Client: My target is a PARP-type domain-containing protein from candidate phyla bacteria, possibly just one domain of it: MDEHTLREKARSVLHNGKLPNRRPDRTWGGPGVGAACAICDLPVARDQMEFEIQFVRDGDSPGLDKYHVHIRCFAAWELERKRDEH

The starting binder is this nanobody: QVQLQESGGGLVQAGGSLRLSCTTSGFISDNSVSSWFRQAPGEEREFVGAINRRINFTDYADSVKGRFTISRDNAKNTFYLQMNSLKTEDTAVYYCAAYVYPRGSLNTLDLYWGQGTQVTVSS

Modelled complex:
């Protein structure tokens, strides 16, 4: 996937509510486990590195929402999110 | 608080080698991920590779696998990009980056960038 397409996907994820529009509450890095990347929808392969990112949900249904992302994809999403701070 | 500084960029002939360094200052947790990106003129910043500090696991872009190696020296707060068999296509500004917890943060992980160092590969 080229970088321009990745930036478009990151913008889409940022605006459509698939991920909260804020920094993750917790983040782990490690080898991929084959889970689909929340940003690009492609698997994070076992020879790639992932972040597992977590967002705390409060209110009536407390818990953690967990997502897997490529390091590359997370960087693109962070760059787009910072651009949109207004 | 966290600052990153690249060094070691320059002009090199195709087929040559360079070693880039990234020195970090400020607090860095064991969970941080150290990475390299590059940006050629007119292009978006692209992933080169990353290393997980805790488990010493590496991940590289396909375009650099087998030619580039990331390593680290935790005692010096420094990580490296060894670039071998350089091609003209590797010409770019190289940025180091780190995902770290700033001092005083309980849960927030921030992405910090260096200012970049130019690598120019001539034919």
């Amino acid at each position: 996937m080229d970088e321009h397409t990745l930036r478009e996907k990151a913008r889409s994820v940022l605006h459509n509510g698939k991920l909260p529009n804020r920094r993750p509450d917790r983040t782990w890095g490690g080898p991929g486990v084959g889970a689909a990347c929340a940003i690009c929808d492609l698997p994070v392969a076992r020879d790639q590195m992932e972040f597992e990112i977590q967002f705390v949900r409060d209110g009536d249904s407390p818990g953690l929402d967990k997502y897997h992302v490529h390091i590359r994809c997370f960087a693109a999403w962070e760059l787009e999110r910072k651009r949109d701070e207004h | 608080q966290v600052q990153l500084q690249e060094s070691g960029g320059g002009l090199v002939q195709a087929g040559g080698s360079l070693r880039l360094s990234c020195t970090t200052s400020g607090f860095i947790s064991d969970n941080s991920v150290s990475s390299w990106f590059r940006q050629a003129p007119g292009e978006e910043r692209e992933f080169v590779g990353a290393i997980n500090r805790r488990i010493n696991f590496t991940d590289y872009a396909d375009s650099v696998k087998g030619r580039f190696t990331i390593s680290r020296d935790n005692a010096k707060n420094t990580f490296y990009l060894q670039m071998n068999s350089l091609k003209t296509e590797d010409t770019a500004v190289y940025y180091c980056a780190a995902y770290v917890y700033p001092r005083g943060s309980l849960n927030t992980l921030d992405l910090y960038w260096g200012q970049g160092t130019q690598v120019t590969v001539s034919s």

Where do they meet?

Consultant: Numbering is sequential along each chain, with no antibody scheme. The binder's CDR2 covers target Pro31 and Asp47 to Met49. CDR3 runs past target Arg23 and the Thr27 strand to a hydrophobic patch around Phe51 and Phe74, while the framework rests on the target's helices. All structures and outcomes here are computed, not measured.

Client: Taking that as the baseline, what happens with Phe57 to Arg and Asp110 to Ser in the binder?

Consultant: Predicted binding is weaker. Phe57 lies across target Pro31, Asp47, Gln48 and Met49, whereas Arg keeps only Met49. Ser110 reduces a salt bridge with target Arg23 to a hydrogen bond. Either loss could be responsible, and neither substitution is kept.

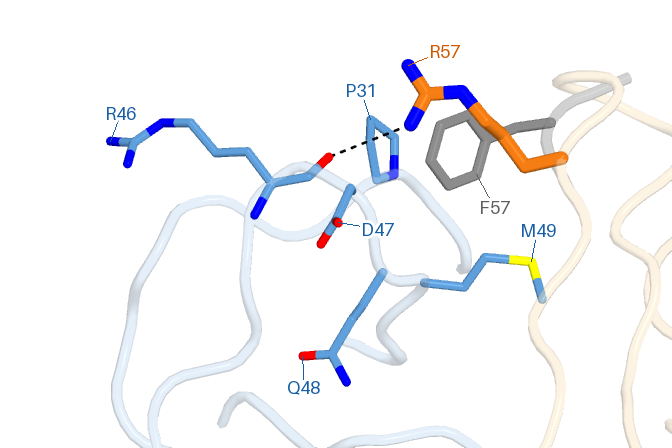
Binder Phe57 to Arg, with the old side chain gray, the new one orange, and target residues including Pro31 and Met49 blue. Throughout, dashed lines are the polar contacts of just the one model drawn; the text follows the consensus of the predictions, so the two can differ.

Client: What about Phe57 to Met with Tyr99 to Phe?

Consultant: That design ranks better and becomes the baseline. Flexible, nonpolar Met57 covers the same target residues as the ring. Phe99 gives up tyrosine's hydrogen bond to the target Ala75 backbone, but adds packing against Ile71 and Ala75 while keeping Phe51 and Phe74. A wholly nonpolar ring may suit that patch, though the two substitutions' effects can't be separated.

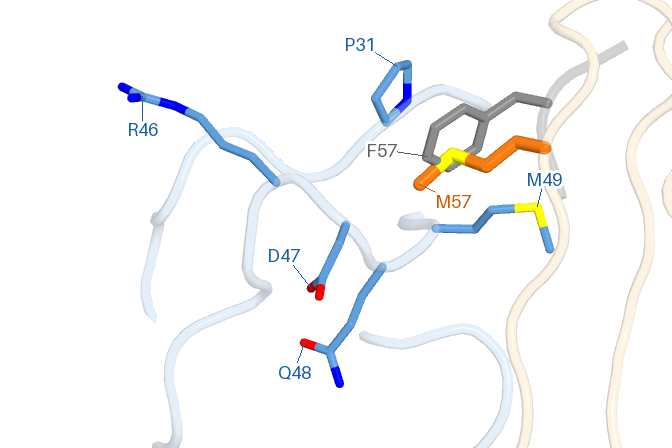
Binder Phe57 to Met beside target Pro31, Asp47, Gln48 and Met49.

Client: And Phe99 to Trp with Thr108 to Asp?

Consultant: Predicted affinity is lower. Trp99 reaches target Glu78 but leaves Ile71, so the larger ring may fit less well. Binder position 108 only grazes target Arg23 and Asp25 either way. Elsewhere, binder Asp59 loses its hydrogen bond to the target Met49 backbone.

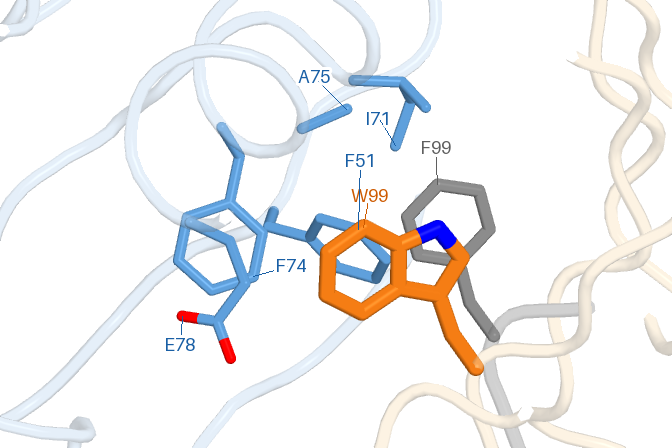
Binder Phe99 to Trp among target Phe51, Ile71, Phe74, Ala75 and Glu78.

Client: How do Ser105 to Asn and Leu109 to Val fare?

Consultant: They give stronger predicted binding, and both enter the baseline. The contacts don't explain why. Binder position 105 has no consistent partner before or after. Leu109 touches target Thr27, Phe51 and Phe74, with a backbone hydrogen bond to Arg23, while the smaller Val retains only Thr27 here.

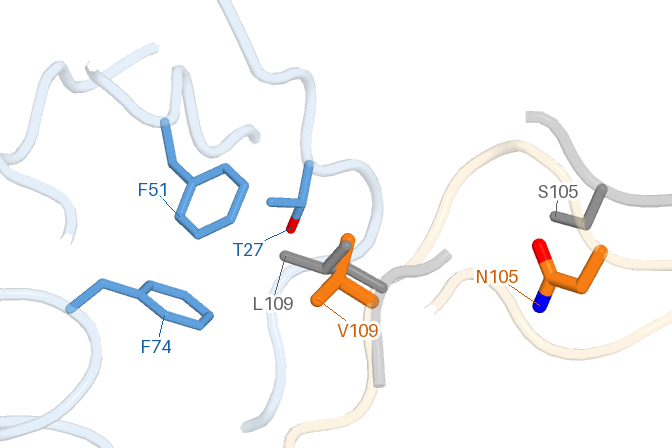
Binder Leu109 to Val and Ser105 to Asn, with target Thr27, Phe51 and Phe74.

Client: What do Asp59 to Ile and Thr108 to Tyr do?

Consultant: The design ranks worse. Ile59 still touches target Met49, but its side chain can't hydrogen-bond to that backbone as Asp does, and contact with Gln48 goes. Tyr108 leans on target Arg23 without threonine's hydrogen bond. Small polar residues may suit these positions better.

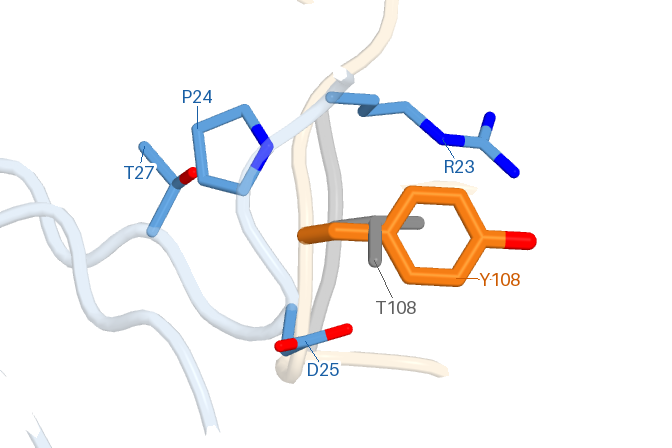
Binder Thr108 to Tyr near target Arg23, Pro24, Asp25 and Thr27.

Client: Tyr101 to Arg together with Asn107 to Val?

Consultant: Binding is predicted to be weaker. Both positions keep their hydrogen bonds to the target Thr27 backbone, and Val107 adds contact with target Arg26. Binder Phe47 parts from target Ile71, but the contacts offer no clear cause. Losing the aromatic ring at 101 is one possibility.

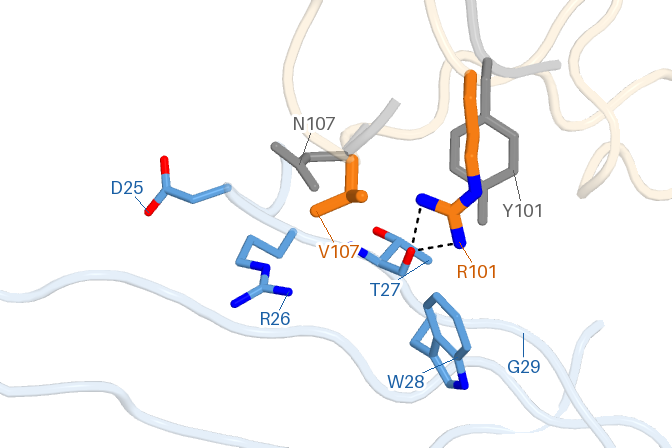
Binder Asn107 to Val and Tyr101 to Arg along target Asp25 to Gly29.

Client: Suppose we take Met57 to Phe and Pro102 to Trp.

Consultant: It ranks about the same, so the baseline stays. Phe57 spans the same target residues as Met, and neither Pro nor Trp at 102 settles against the target. This hints that the earlier gain owes more to Phe99 than to Met57, without proving it.

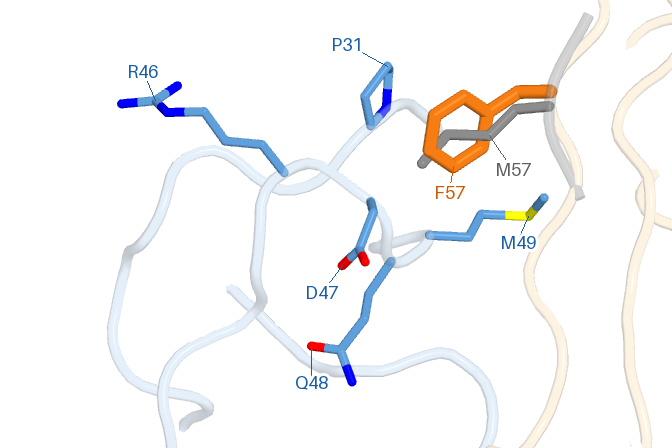
Binder Met57 to Phe beside target Pro31, Asp47, Gln48 and Met49.

Client: What about Ile55 to Phe and Met57 to Ser?

Consultant: That pair has lower predicted affinity. Ile55 sits against target Gly30 and Pro31, while Phe merely brushes Gly29. Ser57 seems too short for the surface Met covers, leaving only a glancing contact with target Met49. CDR2 thus loses packing at both positions.

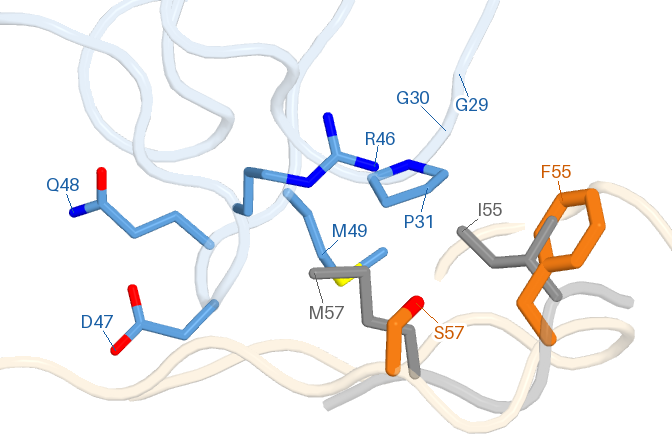
Binder Met57 to Ser and Ile55 to Phe, with target Gly29 to Pro31 and Arg46 to Met49.

Client: And Ser34 to Leu with Leu106 to Thr?

Consultant: Predicted binding is essentially unchanged, and neither is kept. Neither binder position engages the target steadily, before or after. Some packing elsewhere disappears, including binder Phe47 against target Ile71, at no evident cost.

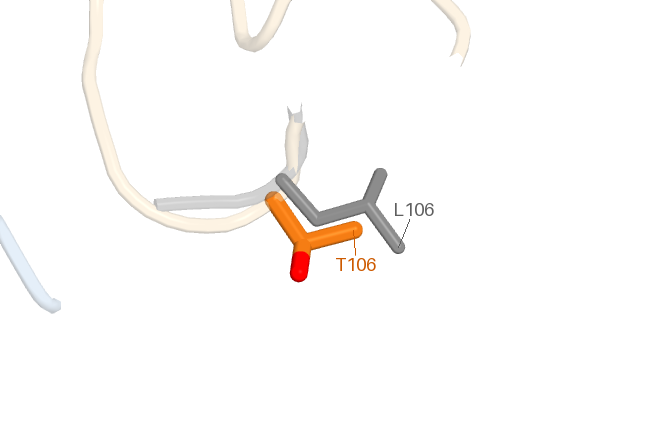
Binder Leu106 to Thr, with no target residue near enough to show.

Client: How does Ala50 to Asn with Leu111 to Asn compare?

Consultant: It ranks far worse. Leu111 nestles against Ala75 and Glu78 on a target helix, and Asn trades that for a hydrogen bond to Glu78. Ala50 skims target Met49 and Ile71, and Asn50 skims only Ile71. Taking polar amides out of water next to nonpolar surface is probably costly, though either substitution could dominate.

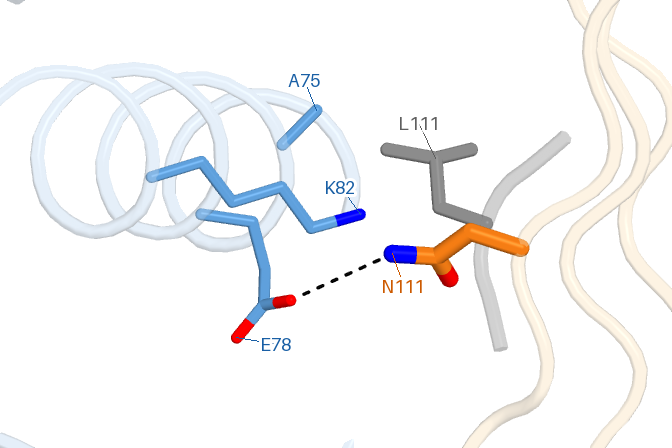
Binder Leu111 to Asn near target Ala75, Glu78 and Lys82.

Client: What happens with Tyr101 to Trp and Asp110 to Tyr?

Consultant: Predicted affinity is higher, making this the new baseline. Trp101 preserves the hydrogen bond to the target Thr27 backbone, and its broader ring adds packing against Thr27 and Phe51. Tyr110 lies against target Arg23 in place of the salt bridge, and aromatic rings often pair well with arginine. Binder Thr108 also gains hydrogen bonds to target Thr27 and the Pro24 backbone. Any of these may contribute.

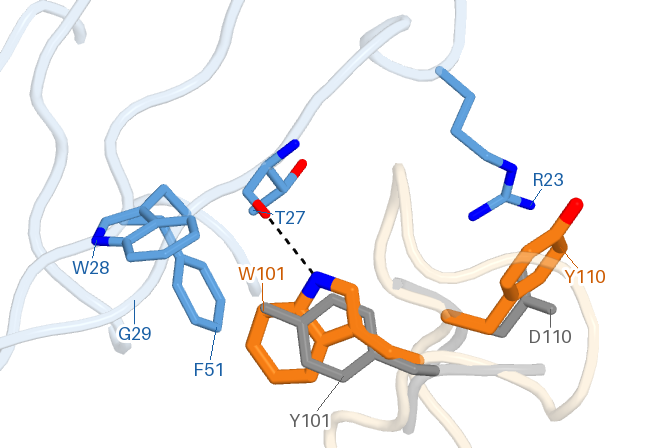
Binder Tyr101 to Trp and Asp110 to Tyr, with target Arg23, Thr27 and Phe51.

Client: Thr58 to Val plus Phe99 to Ile?

Consultant: Predicted binding is much weaker. Binder position 58 stays at the fringe of target Asp47 and Met49. Phe99 bridges target Phe51, Ile71 and Phe74, but the shorter, branched Ile reaches only Phe51, making it the likelier cause. Binder Asn107 and Thr108 also lose their hydrogen bonds to target Thr27, suggesting that the ring helps seat CDR3.

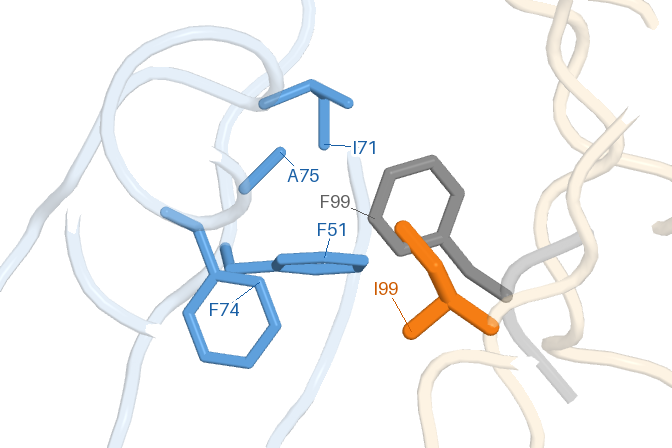
Binder Phe99 to Ile among target Phe51, Ile71, Phe74 and Ala75.

Client: What about Asp59 to Leu and Thr108 to Arg?

Consultant: This design ranks far below the baseline. Leu59 gives up Asp's contacts with target Gln48 and Met49, hydrogen bond included. Thr108 touches target Arg23 and bonds to Pro24 and Thr27, whereas long, charged Arg only skirts Pro24 and Asp25. Loosening both loops together may explain the size of the drop.

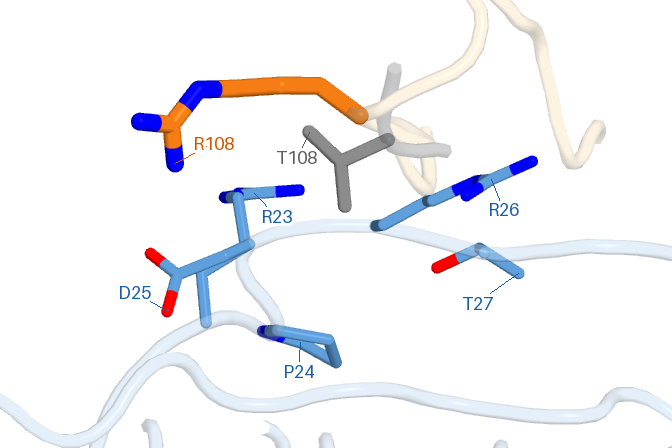
Binder Thr108 to Arg beside target Arg23 to Thr27.

Client: And Ile55 to Leu with Asn107 to Thr?

Consultant: Predicted affinity is about level, so the baseline holds. Leu55 touches target Gly30 more lightly than Ile does. Thr107 keeps the hydrogen bond with target Thr27, which joins backbone to backbone and so needs no particular side chain.

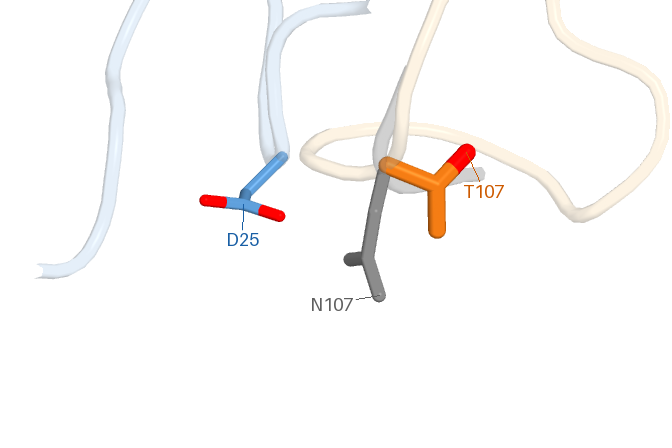
Binder Asn107 to Thr near target Asp25.

Client: How about Phe99 to Leu and Asn107 to Gln?

Consultant: The pair ranks worse. Leu99 holds target Phe51 and Phe74 but misses Ile71, and binder Thr108 loses its bond to target Thr27. Gln107 keeps its backbone bond and adds packing and a hydrogen bond with target Arg26, apparently without compensating. Hydrophobicity alone seems insufficient at 99.

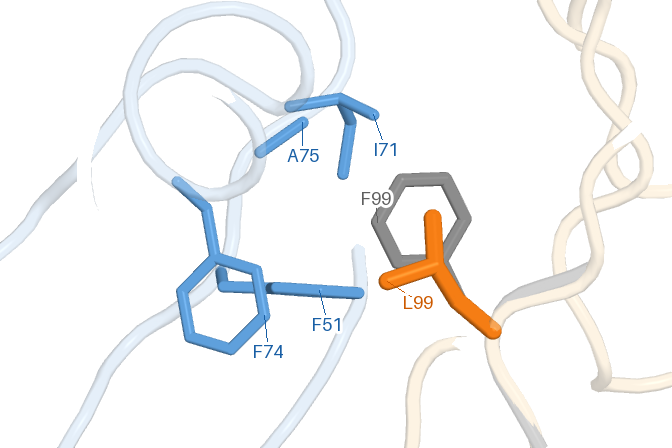
Binder Phe99 to Leu among target Phe51, Ile71, Phe74 and Ala75.

Client: Thr58 to Glu with Thr108 to Ser?

Consultant: There is little change in rank, and neither carries forward. Glu58 remains as peripheral as Thr. Ser108 keeps the target Arg23 contact and Pro24 backbone bond but drops the bond to Thr27. Binder Asp59 also lets go of target Met49, so neither lost interaction looks indispensable.

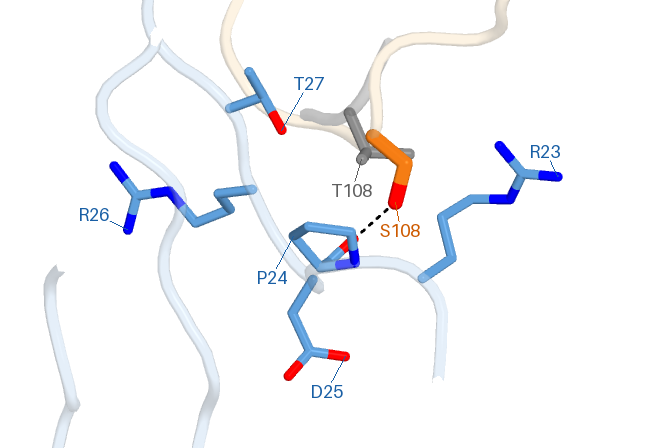
Binder Thr108 to Ser beside target Arg23 to Thr27.

Client: What do Met57 to Asp and Tyr110 to Asp give?

Consultant: They give lower predicted affinity. Asp110 swaps ring packing for the original salt bridge with target Arg23. Asp57 keeps target Met49 but loses Pro31, Asp47 and Gln48, and a short acid is probably ill suited to the neighbourhood of Asp47. Both substitutions may share in the loss.

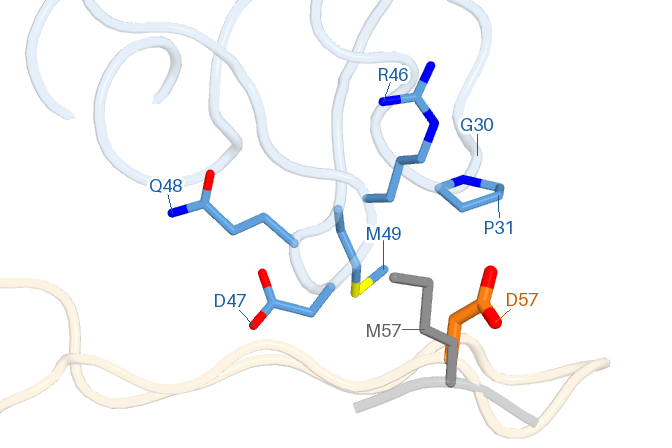
Binder Met57 to Asp beside target Pro31, Asp47, Gln48 and Met49.

Client: Which design is best overall?

Consultant: The one carrying Phe57 to Met, Tyr99 to Phe, Tyr101 to Trp, Ser105 to Asn, Leu109 to Val and Asp110 to Tyr. It ranks far better than the start, and its interface is predicted with confidence.

Its sequence is: QVQLQESGGGLVQAGGSLRLSCTTSGFISDNSVSSWFRQAPGEEREFVGAINRRINMTDYADSVKGRFTISRDNAKNTFYLQMNSLKTEDTAVYYCAAFVWPRGNLNTVYLYWGQGTQVTVSS

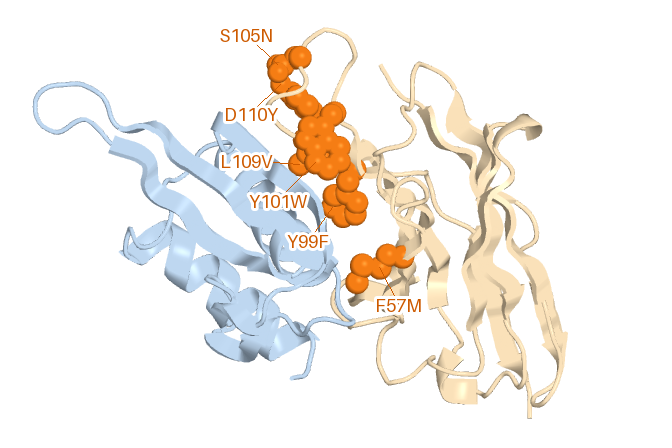
The final complex, with the target pale blue, the binder pale orange and the substituted side chains as orange spheres.

Client: So what does this target want from a binder?

Consultant: Because the substitutions come in pairs, preferences at single positions are inferences. The predictions favor Phe at binder 99, the only residue tried there that spans target Phe51, Ile71 and Phe74. At 57 they favor Met or Phe, covering target Pro31 and Asp47 to Met49. Binder Trp101 and Tyr110 do well together, the former against target Thr27 and Phe51, the latter against Arg23. Binder Asn105 with Val109 is also favored, for unclear reasons.

Around these, the better designs keep small hydrogen-bonding residues, Asp at 59 and Thr or Ser at 108, and a backbone pairing between 107 and target Thr27. Binder Leu111 and framework Phe37, Phe47 and Trp113 lie against the target helix from Arg72 to Leu79, while binder Glu44 forms a salt bridge with target Arg7.

The predictions argue against short or charged residues at binder 57, aliphatic or oversized ones at 99, hydrophobic ones at 59 alongside bulky ones at 108, and Asn at 50 and 111 together. They mostly favor well-fitted nonpolar coverage, and an extra hydrogen bond or salt bridge does not appear to make up for losing it.